Tuning an antibody Fv against an archaeal KEOPS complex subunit

The starting design is an antibody Fv that finds no reliable modelled position on its target, a KEOPS complex subunit from unclassified Candidatus Altiarchaeales. All structures are computed, and every outcome comes from comparing predicted interfaces rather than from measurement.

Target: MKYRAILKTTSHDAESVAKALSVDNVQLDDLRIETRMEGDFIETTVEAENAHTFLNTLDDIIYCQMVAERAVNGGKGK

Starting design: VH: DVQLQESGPGLVKPSQSLSLTCSVTGYSITEMFLINWIRQFPGNKLEWMGYIDFEGDTAYNPSLKNRVSITRDTSKNQFFLKLNSVTAEDTARYYCTRGDYRFDYWGQGTLVTVSA VL: DIVMTQSQKFMSTSVGDRVSITCKASQNVYKYLAWYQQKPGQSPKLLIYSASRRNTGVPDRFTGSGSGTDFTLTINNMKSEDLADYFCQQLYQDPVTFGAGTKLELK

Modelled complex:
């Protein structure tokens, strides 16, 4: 695929956040999203053929992590 | 604040090339993931023409049949559109847009008329 | 190419109404769908991205819904400044394609 990124983020509750993000994982011919956890790190890999899908997907993952963290931490960004 | 502004000749003769400039202020184009060119025909139909990404790689709408090229000059903070072998059907308002993670910045557009 | 169909070219409405504008994709575009507003003499303005997320500064009376092939832009409590053309756009696959637009008019 033409575009690839690895997002490496941290969370107070990485297990719960990684599980929430994994709901949106896909494996298609032109879009791949994969989430894994290692310790306090969450690693999300995005591969896409289309630049616009790639950028929107990266933004969406960051947004979804923010939402998931509020849900597990009571919204304080811990 | 990021601003994009299109400029170029408003009138182009058939069979010639049209050449447009997108001037960017408030942000370095080396930090933009991609810039798109989009045109709007009389009757309001929108057509995506292509983009140039942060590495200088391009993708084009196949409907333009290799007539289009998009380039940039990072020292001038500008993008360029060239459309070859124009006909009256290429008469449209031409826009440049930023597409970092959403298409939230558009130029005001420049009207290009193709007429003898 | 993915064809985006806005079956309603014109819609008559009144101030205060709830208005729903539809957009159908010829194949699955998942949530990679945006909505734009365009007033006469102006550039398109991004309203909604990722099917349902409002862009910065967009009033909350604008909501986007749907995924896959069927999408809706809803305007609650229609205001006179909302009279405009509305376009959907898919960003799932090149070439990026737009709907033909829906024009809101006063009754």
């Amino acid at each position: 695929m033409k575009y690839r990124a690895i997002l490496k983020t941290t969370s107070h509750d990485a297990e719960s956040v990684a599980k929430a993000l994994s709901v949106d994982n896909v494996q298609l011919d032109d879009l791949r999203i994969e989430t894994r956890m290692e310790g306090d790190f969450i690693e999300t890999t995005v591969e896409a053929e289309n630049a616009h899908t790639f950028l929107n997907t990266l933004d969406d993952i960051i947004y979804c992590q923010m939402v998931a963290e509020r849900a597990v931490n009571g919204g304080k960004g811990k | 604040d990021v601003q994009l502004q299109e400029s170029g000749p408003g009138l182009v003769k058939p069979s010639q090339s049209l050449s447009l400039t997108c001037s960017v202020t408030g942000y370095s184009i080396t930090e933009m993931f991609l810039i798109n060119w989009i045109r709007q025909f009389p009757g309001n139909k929108l057509e995506w023409m292509g983009y140039i990404d942060f590495e200088g790689d391009t993708a084009y709408n196949p409907s333009l049949k290799n007539r289009v090229s998009i380039t940039r000059d990072t020292s001038k903070n500008q993008f360029f559109l060239k459309l070859n072998s124009v006909t009256a059907e290429d008469t449209a308002r031409y826009y440049c847009t930023r597409g970092d993670y959403r298409f939230d910045y558009w130029g005001q557009g420049t009207l290009v008329t193709v007429s003898a | 190419d993915i064809v985006m169909t806005q079956s309603q070219k014109f819609m008559s409405t009144s101030v205060g109404d709830r208005v729903s504008i539809t957009c159908k994709a010829s194949q699955n575009v998942y949530k990679y769908l945006a909505w734009y507003q365009q007033k006469p003499g102006q550039s398109p303005k991004l309203l909604i991205y990722s099917a349902s997320r409002r862009n910065t500064g967009v009033p909350d009376r604008f909501t986007g819904s749907g995924s896959g092939t069927d999408f809706t832009l809803t305007i609650n409590n229609m205001k006179s400044e909302d009279l405009a053309d509305y376009f959907c756009q898919q960003l799932y696959q090149d070439p990026v394609t737009f709907g033909a637009g829906t024009k809101l008019e006063l009754k």

Numbering runs sequentially along each chain. Binder residues are marked VH or VL.

1. What happens with VL Leu91 to Gln and VL Asp94 to Tyr, both in CDR-L3? Result: The pair ranks worse than the start, which remains the running best. Neither design docks reliably, so contacts cannot explain why.

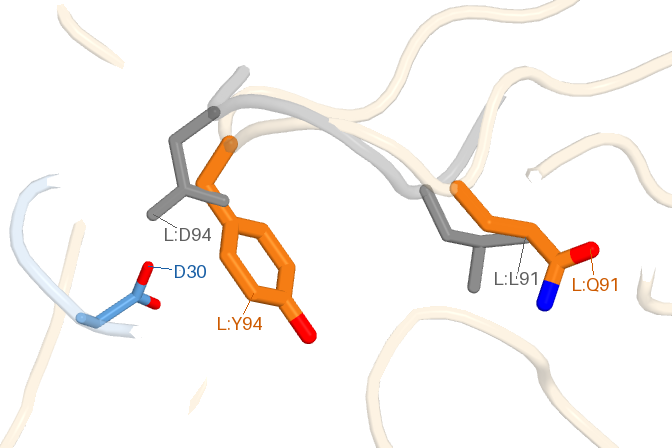
VL Leu91 to Gln and Asp94 to Tyr near target Asp30, with the old binder laid onto the new pose (old side chains gray, new orange, target blue). In every panel, a dashed line is a polar contact in that particular model; some don't hold up in repeat predictions, and the text doesn't count them.

2. How do VH Asp100 to Asn in CDR-H3 and VL Tyr32 to Phe in CDR-L1 fare? Result: They come out behind in the prediction and are dropped. One removes a charge and the other a hydroxyl, but the placement stays too uncertain to interpret.

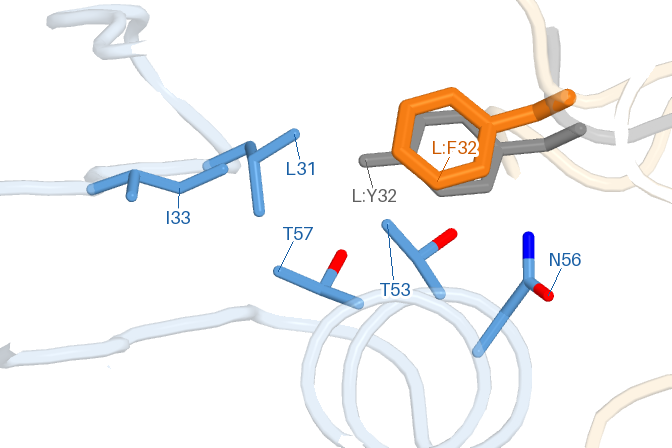
VL Tyr32 to Phe near target Leu31, Thr53, Asn56 and Thr57.

3. What about VH Met32 to Leu in CDR-H1 with VL Tyr49 to Phe in the framework? Result: This ranks better and becomes the running best. The Fv now has a credible pose, yet VH Leu32 makes no consistent contact and VL Phe49 only grazes target Asp59. The benefit may be indirect.

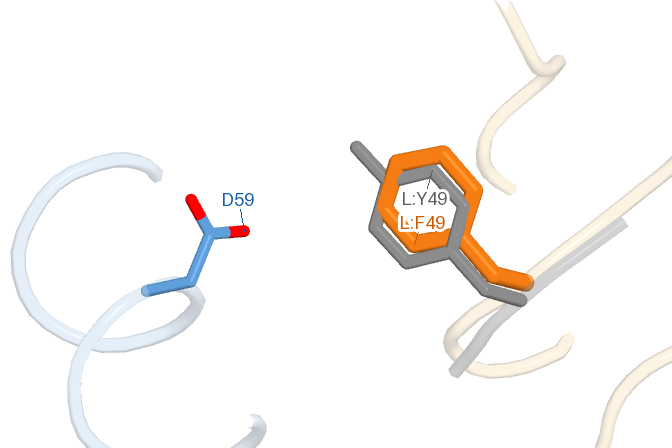
VL Tyr49 to Phe beside target Asp59.

4. What follows from VH Tyr51 to Gln in CDR-H2 and VH Tyr101 to Lys in CDR-H3? Result: The variant ranks far worse and is discarded. VH Tyr51 lay against target Ala51 and His52, hydrogen-bonding to the alanine's backbone, while VH Tyr101 covered target Leu55, Asn56 and Asp59. With flexible polar chains replacing both rings, reliable docking disappears, plausibly through lost packing.

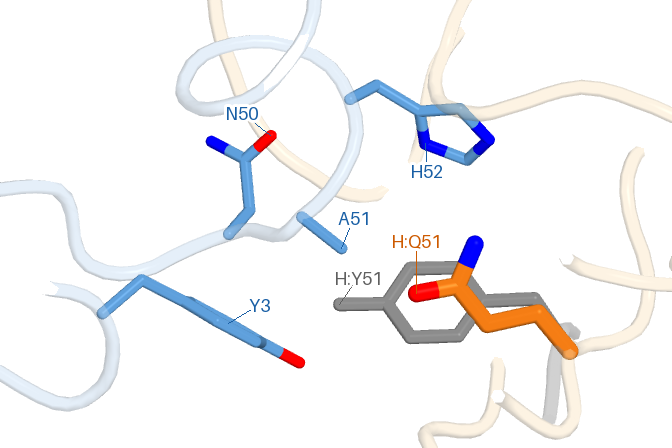
VH Tyr51 to Gln, overlaid on the earlier pose, near target Ala51 and His52.

5. What does VH Phe54 to Trp do in CDR-H2? Result: It comes out ahead in the prediction and is kept. The larger ring retains contact with target Tyr3 and Leu55 and also reaches target Phe54. Fuller coverage of this hydrophobic patch apparently outweighs a lost salt bridge between VL Arg53 and target Asp60.

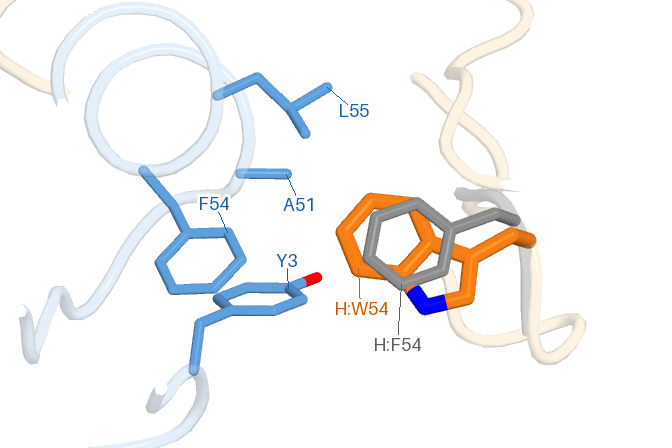
VH Phe54 to Trp among target Tyr3, Ala51, Phe54 and Leu55.

6. How does the design take VH Leu34 to Tyr, VH Tyr101 to Val and VL Leu91 to Tyr? Result: It ranks far worse, so the running best stands. VH Leu34, in CDR-H1, rested on target Ala51, His52 and Leu55, and VH Tyr101 on target Leu55 and Asp59. VL Leu91 met target His52 and Thr53. The variant has no dependable pose. Two new tyrosines may crowd target His52, though no mutation can be blamed alone.

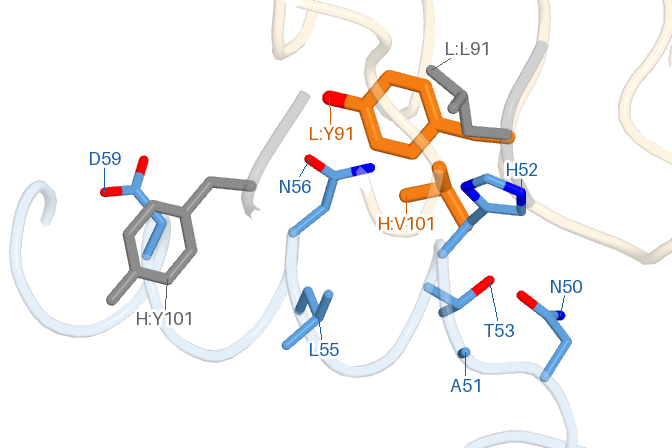
VL Leu91 to Tyr and VH Tyr101 to Val, overlaid on the earlier pose, near target His52, Thr53, Leu55 and Asp59.

7. What is the effect of VL Tyr92 to Gly in CDR-L3? Result: Glycine ranks worse and is not kept. The backbone hydrogen bond to target Thr53 survives, but the one to target Asn50 goes, as does the side-chain bond to target Asp30. VL Tyr32 also loses target Leu31, suggesting that the removed ring supports its neighbours.

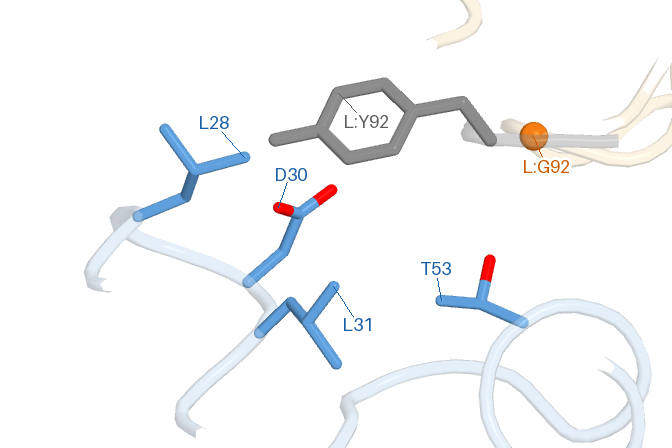
VL Tyr92 to Gly near target Asp30, Leu31 and Thr53.

8. And VL Tyr30 to Glu in CDR-L1? Result: The prediction puts it behind the running best. The ring leaned on target Leu28, which glutamate only brushes. A charged group is probably a poor partner for that nonpolar side chain.

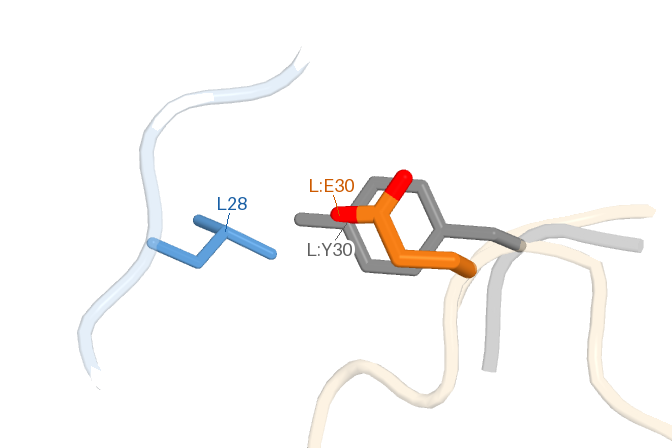
VL Tyr30 to Glu beside target Leu28.

9. What comes of VH Asp57 to Tyr, VL Ser50 to Leu and VL Val96 to Ala? Result: Together they rank better, and all carry forward. In CDR-L2, VL Leu50 settles against target Asn56 and Asp60, where serine scarcely reached the aspartate. VH position 57 gives up target Lys2, and VL position 96 eases away from target His52. The leucine's added packing is a plausible contributor, but is not tested alone.

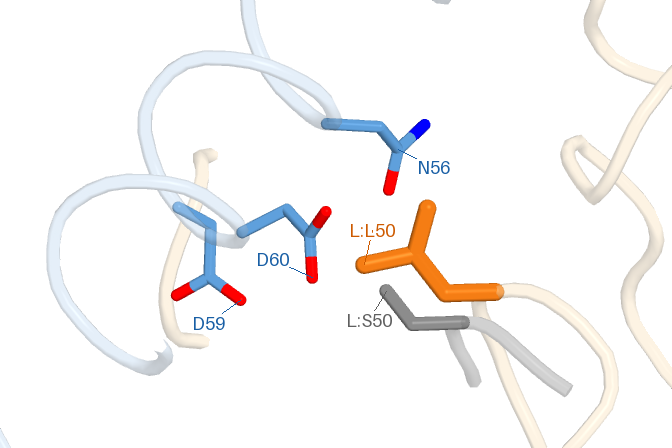
VL Ser50 to Leu near target Asn56, Asp59 and Asp60.

10. Where do VH Trp54 to Tyr, VH Tyr101 to Arg and VL Arg53 to Val lead? Result: They come out far behind in the prediction and are dropped. The mutations shrink the ring on target Tyr3, Phe54 and Leu55 and remove another from target Asp59. They also cost VL Arg53's salt bridge to that aspartate and its packing on target Tyr63. Docking becomes unreliable, perhaps because both ends of the site suffer at once.

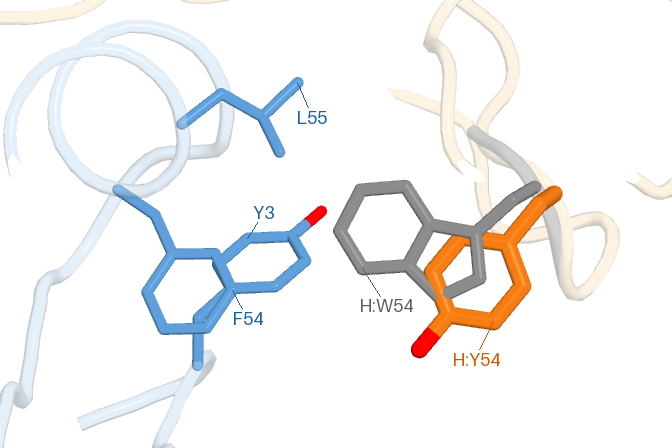
VH Trp54 to Tyr, overlaid on the earlier pose, near target Tyr3, Phe54 and Leu55.

11. How do VH Leu34 to Phe, VH Asn36 to Phe and VH Tyr51 to Ile compare? Result: The set ranks worse, leaving the running best unchanged. VH Phe34 keeps the leucine's partners, but VH Phe36 trades a hydrogen bond to target His52 for packing. VH Ile51 loses the bond to target Ala51 and only skims the surface. Despite new contacts elsewhere, losing these polar links probably hurts.

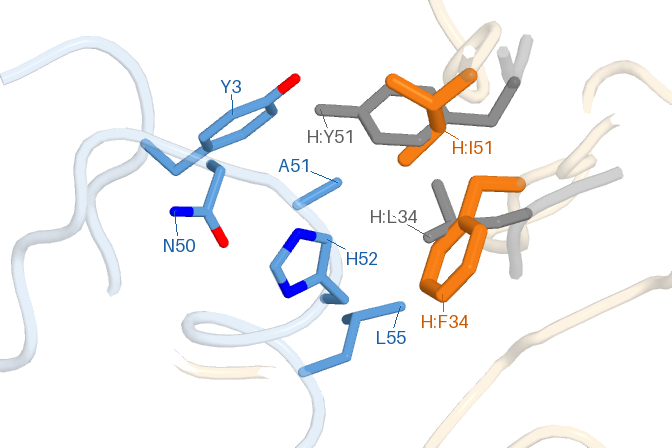
VH Leu34 to Phe and Tyr51 to Ile near target Ala51, His52 and Leu55.

12. What if VH Leu34 to Phe comes with VH Gly99 to His and VH Tyr101 to Ile? Result: This combination ranks better and becomes the running best. VH Phe34 again covers target Ala51, His52 and Leu55, and VH Ile101 still meets target Asp59. In CDR-H3, VH His99 lightly touches target His52, Leu55 and Asn56, where glycine grazed only the leucine. A snugger fit is possible, but such similar contacts explain little.

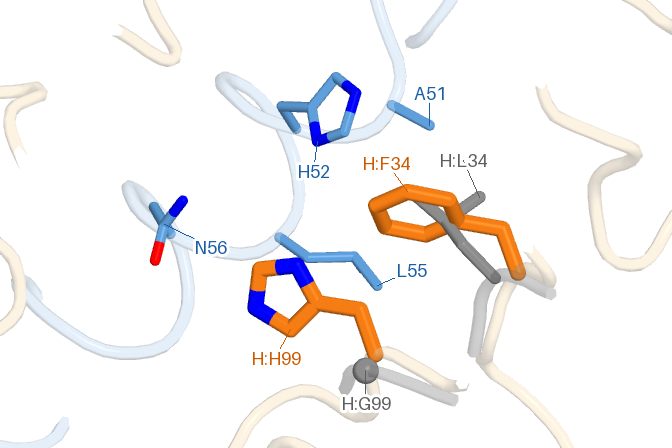
VH Leu34 to Phe and Gly99 to His near target Ala51, His52, Leu55 and Asn56.

13. What does VL Gln93 to Lys do in CDR-L3? Result: It ranks about level and is not adopted. Both side chains merely skirt target Asp30 and Asn50, and the added charge forms no salt bridge here.

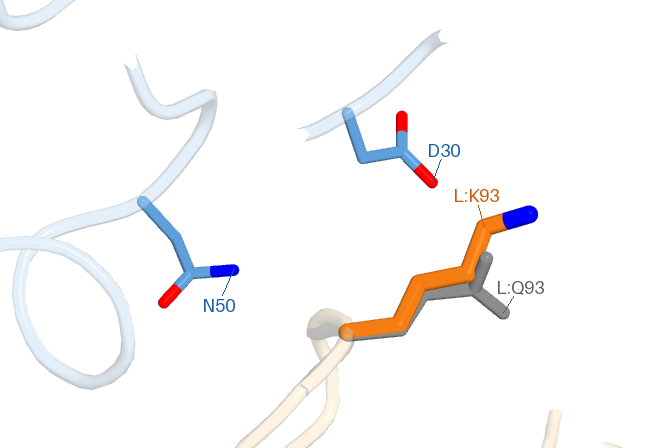
VL Gln93 to Lys near target Asp30 and Asn50.

14. What about VH Phe33 to Tyr, VL Tyr30 to Leu and VL Tyr32 to Phe? Result: The prediction is roughly a tie, and the running best stays. Either ring at VH position 33 hardly reaches target Leu55. VL Leu30 still rests on target Leu28, while VL Phe32 keeps target Leu31, Thr53 and Asn56 but loses a hydrogen bond to target Thr57. Packing seems to matter more here than the hydroxyls.

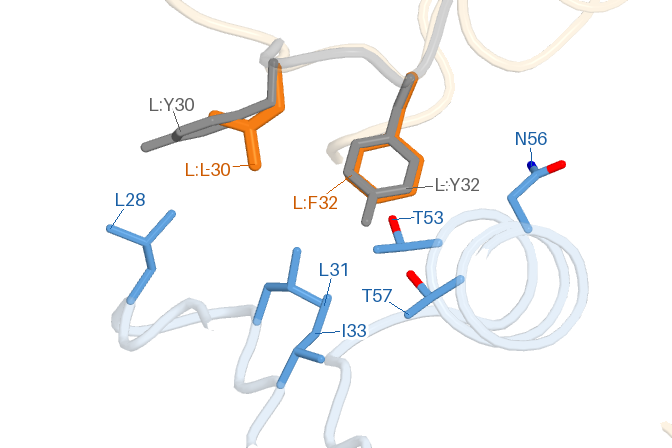
VL Tyr30 to Leu and Tyr32 to Phe near target Leu28, Leu31, Thr53, Asn56 and Thr57.

15. How do VH Phe34 to Gly and VH Trp54 to Ile fare? Result: They rank far worse and are rejected. The rings together covered target Tyr3, Ala51, His52, Phe54 and Leu55, and neither replacement holds a lasting contact. VH Phe33 picks up target Tyr3 and Leu55, apparently too little to compensate.

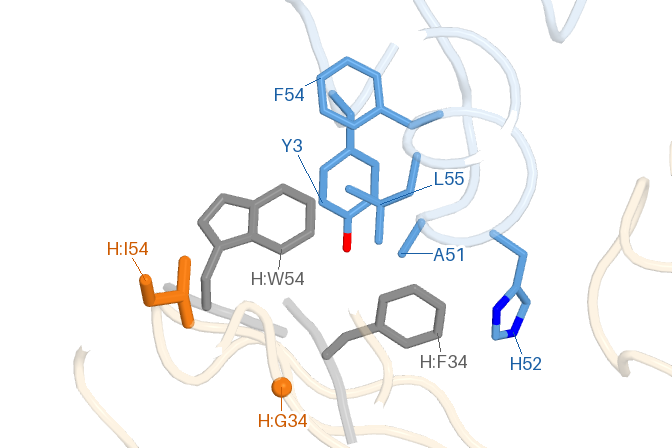
VH Phe34 to Gly and Trp54 to Ile near target Tyr3, Ala51, His52, Phe54 and Leu55.

16. What happens with VH Asn36 to Phe, VL Ser52 to Thr and VL Gln93 to Lys? Result: The variant comes out behind in the prediction and is set aside. VL Lys93 now forms a salt bridge with target Asp30, and VL position 52 stays out of steady contact. VH Phe36 presses on target Ala51 and His52 without the asparagine's hydrogen bond. VH Phe34 and VH Tyr51 both lose target His52, and the tyrosine's bond to target Ala51 breaks, suggesting that the new ring displaces them.

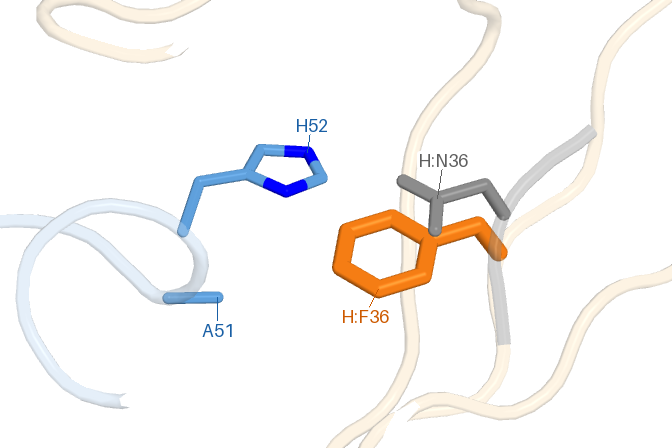
VH Asn36 to Phe beside target Ala51 and His52.

The best design overall comes from trial 12 and includes the mutations of trials 3, 5 and 9. It ranks far better than the start, and its interface is predicted with moderate confidence.

Final design: VH: DVQLQESGPGLVKPSQSLSLTCSVTGYSITELFFINWIRQFPGNKLEWMGYIDWEGYTAYNPSLKNRVSITRDTSKNQFFLKLNSVTAEDTARYYCTRHDIRFDYWGQGTLVTVSA VL: DIVMTQSQKFMSTSVGDRVSITCKASQNVYKYLAWYQQKPGQSPKLLIFLASRRNTGVPDRFTGSGSGTDFTLTINNMKSEDLADYFCQQLYQDPATFGAGTKLELK

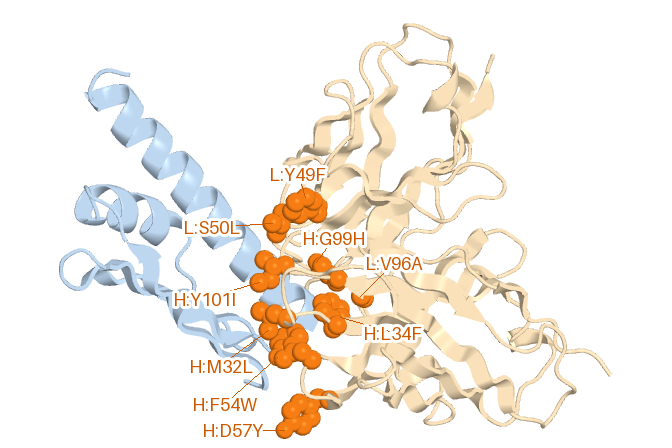
The final complex, with the target pale blue, the binder pale orange and side chains that differ from the start as orange spheres.

What does this target want from a binder? The predictions favor large hydrophobic side chains around target Tyr3, Ala51, Phe54 and Leu55: tryptophan at VH 54, and phenylalanine or leucine at VH 34. Beside them they favor hydrogen bonds, from VH Asn36 and VH Trp48 to target His52 and from VH Tyr51 to the backbone of target Ala51.

The favored light chain keeps VL Leu91 on target His52, VL Tyr92 bonded to target Asp30, a ring at VL 32, and tyrosine or leucine at VL 30. Target Asp59 and Asp60 pair with VL Arg53 and VL Lys31 respectively, with VH Ile101 and VL Leu50 packed alongside.

The predictions disfavor glycine at VL 92 and glutamate at VL 30. Judging only from combined mutations, they also argue against shrinking VH 34 and 54, replacing VH Tyr51, putting phenylalanine at VH 36, or placing a positive charge at VH 101 despite the nearby target aspartate.